The starting design was an 85-residue minibinder against a homoserine dehydrogenase NAD binding domain protein from Betaproteobacteria. The target sequence may cover just one domain.

Target: MMKPVNIGILGLGTVGRGTAEVLRANAAEISRRLGRAVNVFMVSTRDEAKARAACPPETLITTDPFEVVRHPEVDIVVEVFGGTEAAKELVLEAIRHGKHVVTANKKLLAEYGSEVFALAEEKT

Starting binder: GPPRRIRLYREEDGDPGVASIQLPLSPDAPRPPPLSAAEHEAIQRLFAARADRPADPRAEKRLIIRAILDRLGIDRDVVDPEDLQ

Backbone model:
Amino acid sequence: MMKPVNIGILGLGTVGRGTAEVLRANAAEISRRLGRAVNVFMVSTRDEAKARAACPPETLITTDPFEVVRHPEVDIVVEVFGGTEAAKELVLEAIRHGKHVVTANKKLLAEYGSEVFALAEEKT
Amino acid sequence: GPPRRIRLYREEDGDPGVASIQLPLSPDAPRPPPLSAAEHEAIQRLFAARADRPADPRAEKRLIIRAILDRLGIDRDVVDPEDLQ
């Protein structure tokens, strides 16, 4: 059995929802090309009811974003959480747990980029 | 050479919109050479130049999808272009 690639999304605003929708709509073709399933496995949100309505039943929903970045089954973390200090802590924690990180958080990288990059260099 | 640990994905105006931090999935994977402190600072300055501008959610979504597919090692043609609008 080939192990799936599991994506965790931090933040389910416009960009987070859009990312999940694209991955789900194209899941069959992505999986066929990759040879493995690619799942939107887990999302963090401050609005559980809205997230439950927007996600299929198999997607795990949490209000604690650290649960996503620490989850042993999550391979790729998409950081669209926003803010600076809180998002920095999440990205650093994801790196410490060996996750691949994709971030659209320009303010985070503008203020703390060197710290984030230094940890990434240490881990890789 | 080894894959870069940090990749930038740029919007149409050339400014970076998304960063990807590549970590190995295996502890046995070879480590790519590190970027210098000067290179880290240059990347940080690129983001600082645009930090307060409103995000374009459609552009960010496209760049995030690109970064994910690049990490998976698959071509972007697996995604229907209409889904990226």

All the structures and binding effects here were computed, and none was measured.

The binder's second strand paired with the target's strand at V101 and T103. On one side of that pairing, the binder's first helix lay against the target's helical stretch from K106 to E121. On the other, its second helix covered a hydrophobic face including target I7, L23 and V102, and the following loop ran past target N26 and R33. Each step applied one or more swaps to the current lead, meaning the best design up to that point.

## Step 1: G17E

Binder G17, in the second strand, only grazed target T103, A104 and K106. With glutamate there, the modelled interaction got stronger, and the swap was kept. E17 rested against K106 and formed a salt bridge with it, while binder E11 lost its own. Since one bridge replaced another, the gain may owe less to charge than to removing a flexible glycine from a strand.

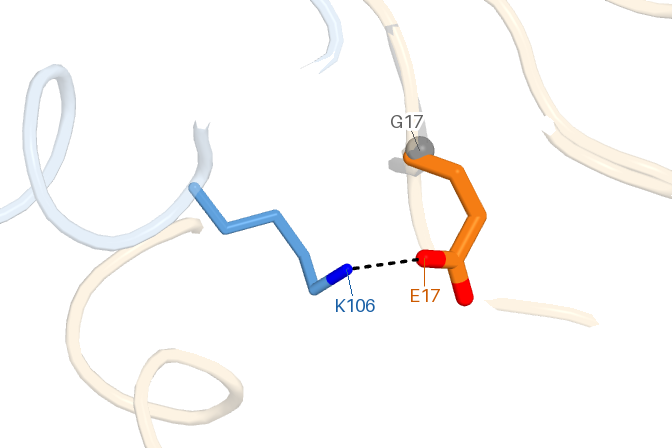
G17E beside target K106, with the old residue in gray, the new side chain in orange and the target in blue. Here and below, any dashes link polar atoms that lie close in one sampled model; the discussion ignores those that don't recur across predictions.

## Step 2: V78A

Binder V78, in the loop after the second helix, touched target E29, I30 and R33. Trimming it to alanine was predicted to be harmless, though it did not displace the current lead. A78 reached only R33, which also gained a hydrogen bond from the backbone of binder D77. The valine's extra contacts probably contributed little.

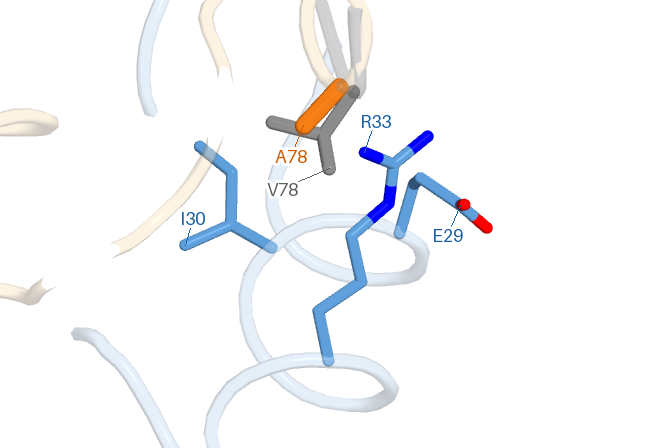
V78A with target E29, I30 and R33.

## Step 3: A19H+Q22I+L72F

In the binder's second strand, A19 shared a backbone hydrogen bond with target T103, and Q22 lay against target H100. Binder L72, in the second helix, touched target V5 and L34. Computed binding went down sharply, and the set was dropped.

All those contacts survived, with H19 adding target L109 and F72 adding target I76. However, binder E17 lost target K106, and binder L23 lost target I95. The larger rings may have crowded the interface, but no single swap can be blamed.

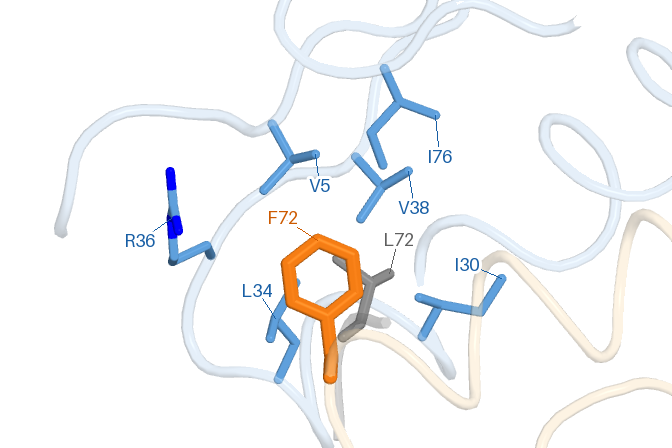
L72F among target V5, I30, L34, R36, V38 and I76.

## Step 4: L23E+R31W+V78L

These swaps all fell in binder loops, where L23 touched target I95, G98, K99 and K123, R31 touched target T124, and V78 touched target E29, I30 and R33. Predicted affinity was about the same, so the current lead stood. E23 met target H100, W31 had no lasting partner, and L78 met target V22, N26 and I30. Either these loops were tolerant or gains and losses cancelled.

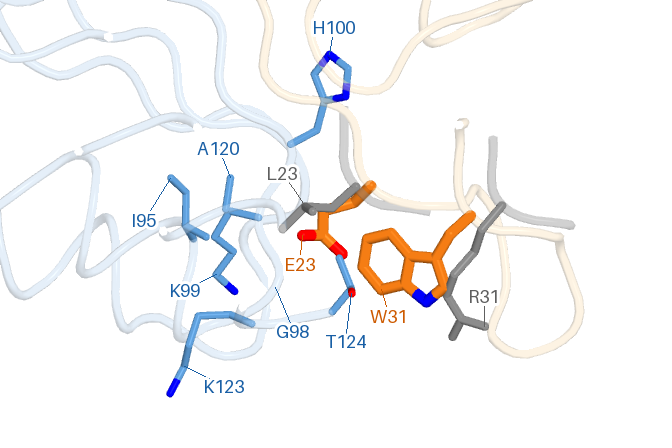
L23E and R31W with target I95, G98, K99, H100, A120, K123 and T124.

## Step 5: I21H

Binder I21, in the second strand, nestled against target I95, V101 and A120 and paired its backbone with V101. Histidine came out far behind in the prediction and was discarded. H21 held no stable contact and the binder shifted, bringing its L35 and I43 onto target L92. A polar ring probably could not occupy this hydrophobic site while preserving the strand pairing.

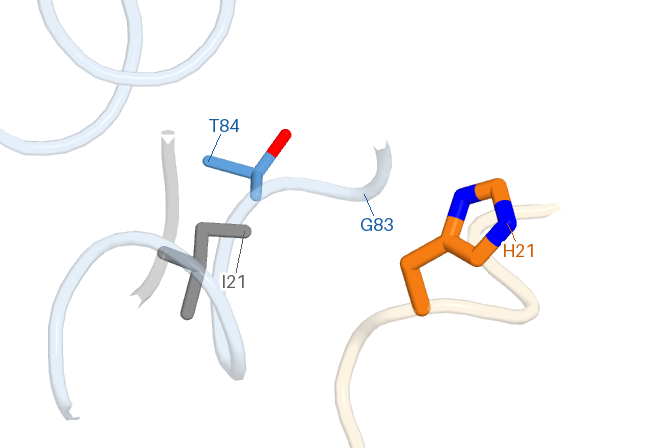
I21H with target G83 and T84, the old binder overlaid on the new pose.

## Step 6: E60S

From the second helix, binder E60 touched target V15 and A104 and formed a salt bridge with target K106. Computed binding hardly moved, and the current lead kept its glutamate. S60 retained only V15, while the backbone of binder R53 picked up a hydrogen bond to K106. The bridge seemed dispensable, or at least replaceable.

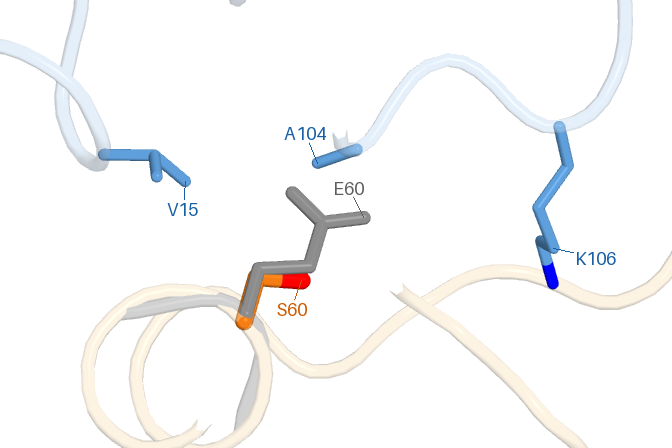
E60S near target V15, A104 and K106.

## Step 7: E17L

Binder E17 lay against target K106 and paired with its charge. Leucine came out about level in the prediction, so E17 stayed. L17 only brushed target T103, A104 and K106, and binder R53 again made a backbone hydrogen bond to K106. This suggests the benefit in step 1 came largely from replacing glycine, although the new bond may have compensated.

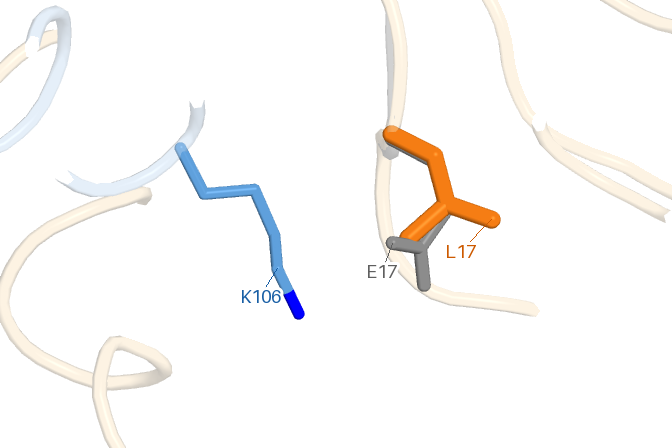
E17L next to target K106.

## Step 8: F47H

Binder F47, in the first helix, covered target K106, L109 and A110. The swap was predicted to be harmful and was not kept. H47 reached only A110, and binder Q44 lost its hydrogen bond to that residue's backbone. The smaller, more polar ring was probably a poorer cover for the nonpolar surface of the leucine and the lysine's stem.

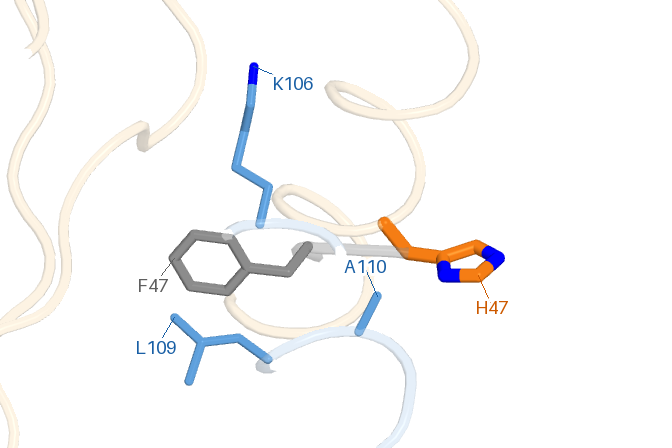
F47H against target K106, L109 and A110.

## Step 9: S20Y

In the current lead, binder S20 of the second strand made only glancing contact with target H100, V101 and V102. Tyrosine left the modelled interaction essentially unchanged and was not adopted. Y20 leaned on H100 and V102 and hydrogen-bonded to H100, but binder I21 lost target I95. Such losses may have offset the added contacts.

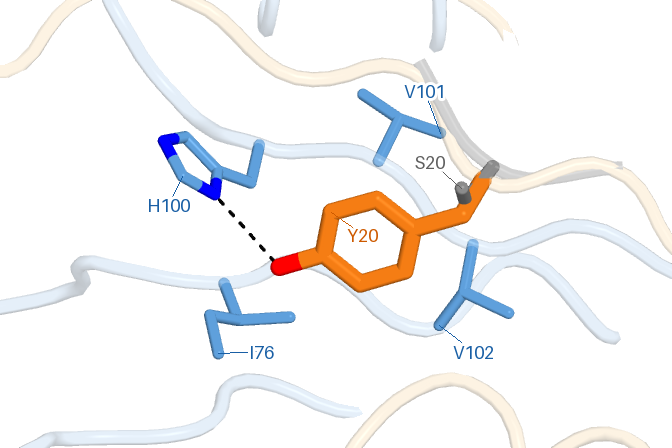
S20Y with target I76, H100, V101 and V102.

## Step 10: E60Y+L69F+D75K

In the binder's second helix, E60 contacted target V15, A104 and K106, and L69 contacted target I30. Binder D75, in the following loop, skimmed target R33. Predicted affinity was lower, and the current lead remained.

Y60 kept V15 and A104 but had no salt bridge, F69 still met I30, and K75 found no regular partner. Serine had given up the same bridge harmlessly, so added bulk or the charge reversal at 75 was a likelier cause, though these were not tested separately.

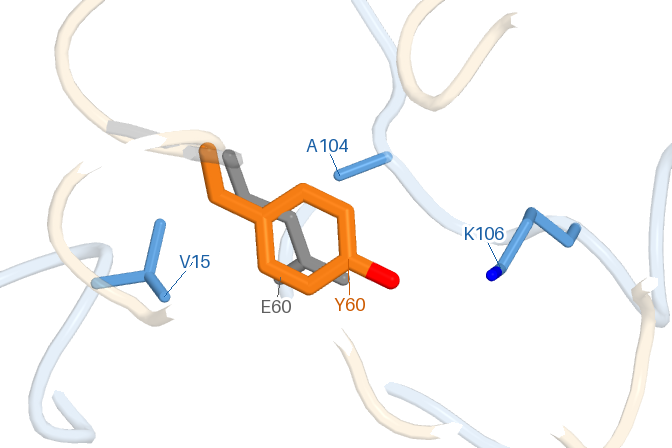
E60Y near target V15, A104 and K106.

## Step 11: R4H+Q22E+L23P

Binder R4, in the N-terminal loop, had no consistent target contact. Binder Q22 touched target H100, and binder L23 touched target I95, G98, K99 and K123. The combination came out ahead in the prediction and became the current lead.

H4 settled against target I95, G98 and A120, with hydrogen bonds to the backbones of K99 and A120. E22 stayed on H100, P23 lay against K99 and H100, and binder G1 and P3 reached target T124 and E121, respectively. Proline may have made room for the N-terminus to dock, but the credit belongs to the set.

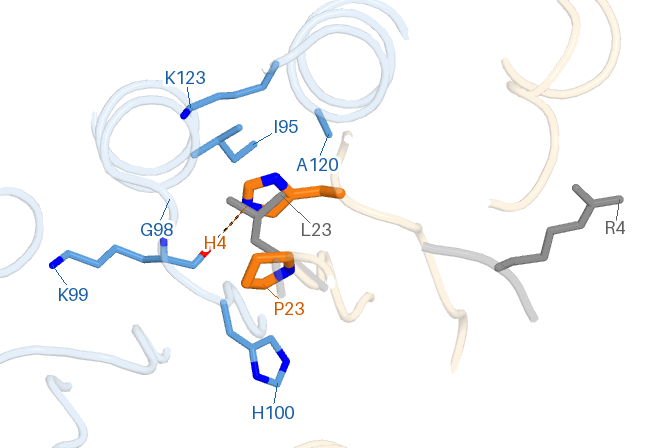
L23P and R4H with target I95, G98, K99, H100, A120 and K123.

## Step 12: V78A

In the new current lead, binder V78 still touched target E29, I30 and R33. Alanine again made no real difference to computed binding, and valine stayed. As before, A78 kept only R33, which supports the idea that this position carried little of the interface.

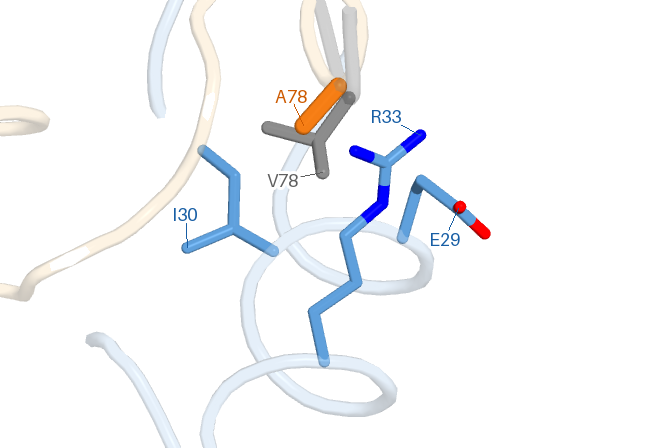
V78A beside target E29, I30 and R33.

## Step 13: H40R

Binder H40, in the first helix, touched target S114 and F117 and hydrogen-bonded to target E121. Computed binding went up, and arginine was carried forward. R40 lost that hydrogen bond but stretched across target S114, F117 and A118, while binder A19 and I21 also gained contact with F117. Better packing around F117 was the likely reason, as the arginine formed no salt bridge.

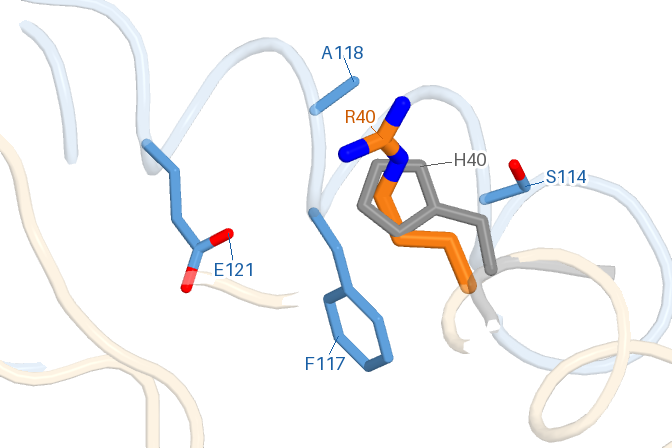
H40R with target S114, F117, A118 and E121.

## Step 14: G1S

The binder's first residue, G1, hydrogen-bonded to target T124 through its backbone. Serine was predicted to be neutral and was not taken up. S1 kept the backbone-to-backbone bond and also bonded to T124 through its side chain, apparently an even trade.

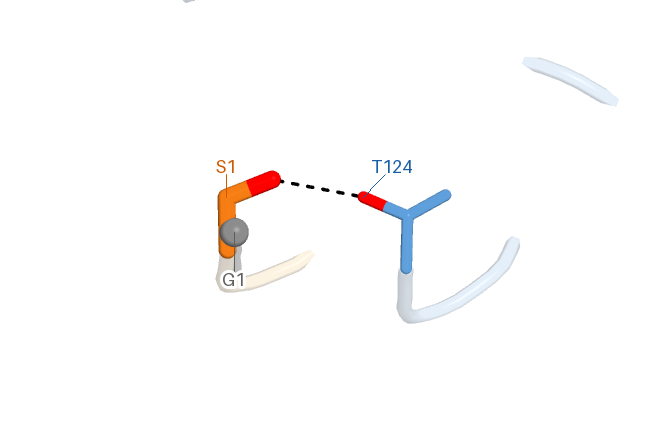
G1S next to target T124.

## Step 15: G1V+R5Y+A67Q

Binder G1 bonded to target T124, R5 in the first strand grazed target E121, and A67 in the second helix touched target V102. The modelled interaction got weaker, so all three swaps were dropped.

V1 lost the backbone-to-backbone bond, Y5 remained marginal, and Q67 kept V102 while adding a hydrogen bond to target H100. Binder I68 lost target I76. A looser terminus or crowding beneath the helix could explain the result, but neither was isolated.

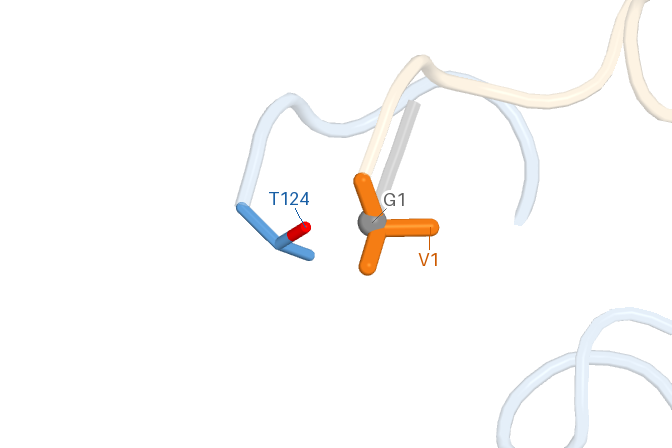
G1V next to target T124.

## Step 16: E22L

Binder E22, in the second strand, rested on target H100. Leucine fell behind in the prediction, and glutamate was retained. L22 still touched H100, so the local contacts did not explain the drop. Farther away, binder G1 lost target T124 and binder P3 lost target E121, hinting at an indirect effect on the N-terminus.

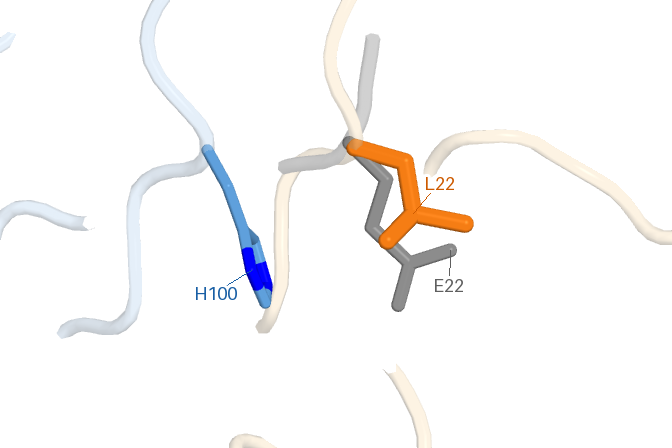
E22L against target H100.

## The best design and what the predictions favored

The best design came from step 13. It carried R4H+G17E+Q22E+L23P+H40R, had a confidently modelled interface, and finished far ahead of the start in the prediction.

Final binder: GPPHRIRLYREEDGDPEVASIEPPLSPDAPRPPPLSAAEREAIQRLFAARADRPADPRAEKRLIIRAILDRLGIDRDVVDPEDLQ

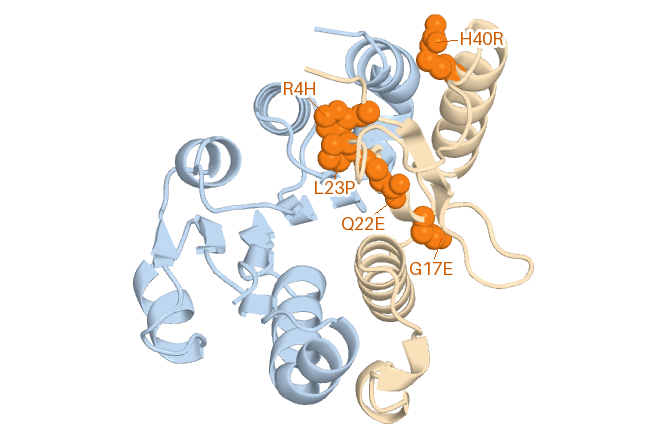
The final complex, with the target in pale blue, the binder in pale orange and side chains changed from the start as orange spheres.

The predictions favored a binder strand paired with target V101 and T103 through positions 21 and 19, with a hydrophobic side chain such as isoleucine at 21. At binder 17, glutamate was preferred to glycine, and leucine did about as well. The first helix did best with a nonpolar ring at 47 and arginine at 40, lying across target F117. Binder H4, E22 and P23 were favored as a group, with glutamate also preferred to leucine at 22. Binder I64, I65, I68 and L72 covered the target's hydrophobic face, though none was tested alone.

Binder 78 tolerated a smaller side chain, and either salt bridge to target K106 could go individually at little predicted cost. The predictions argued against histidine at binder 47 and especially at 21. Less certainly, since those swaps came in groups, they also argued against extra bulk at binder 19 or along the second helix at 60, 67, 69 and 72.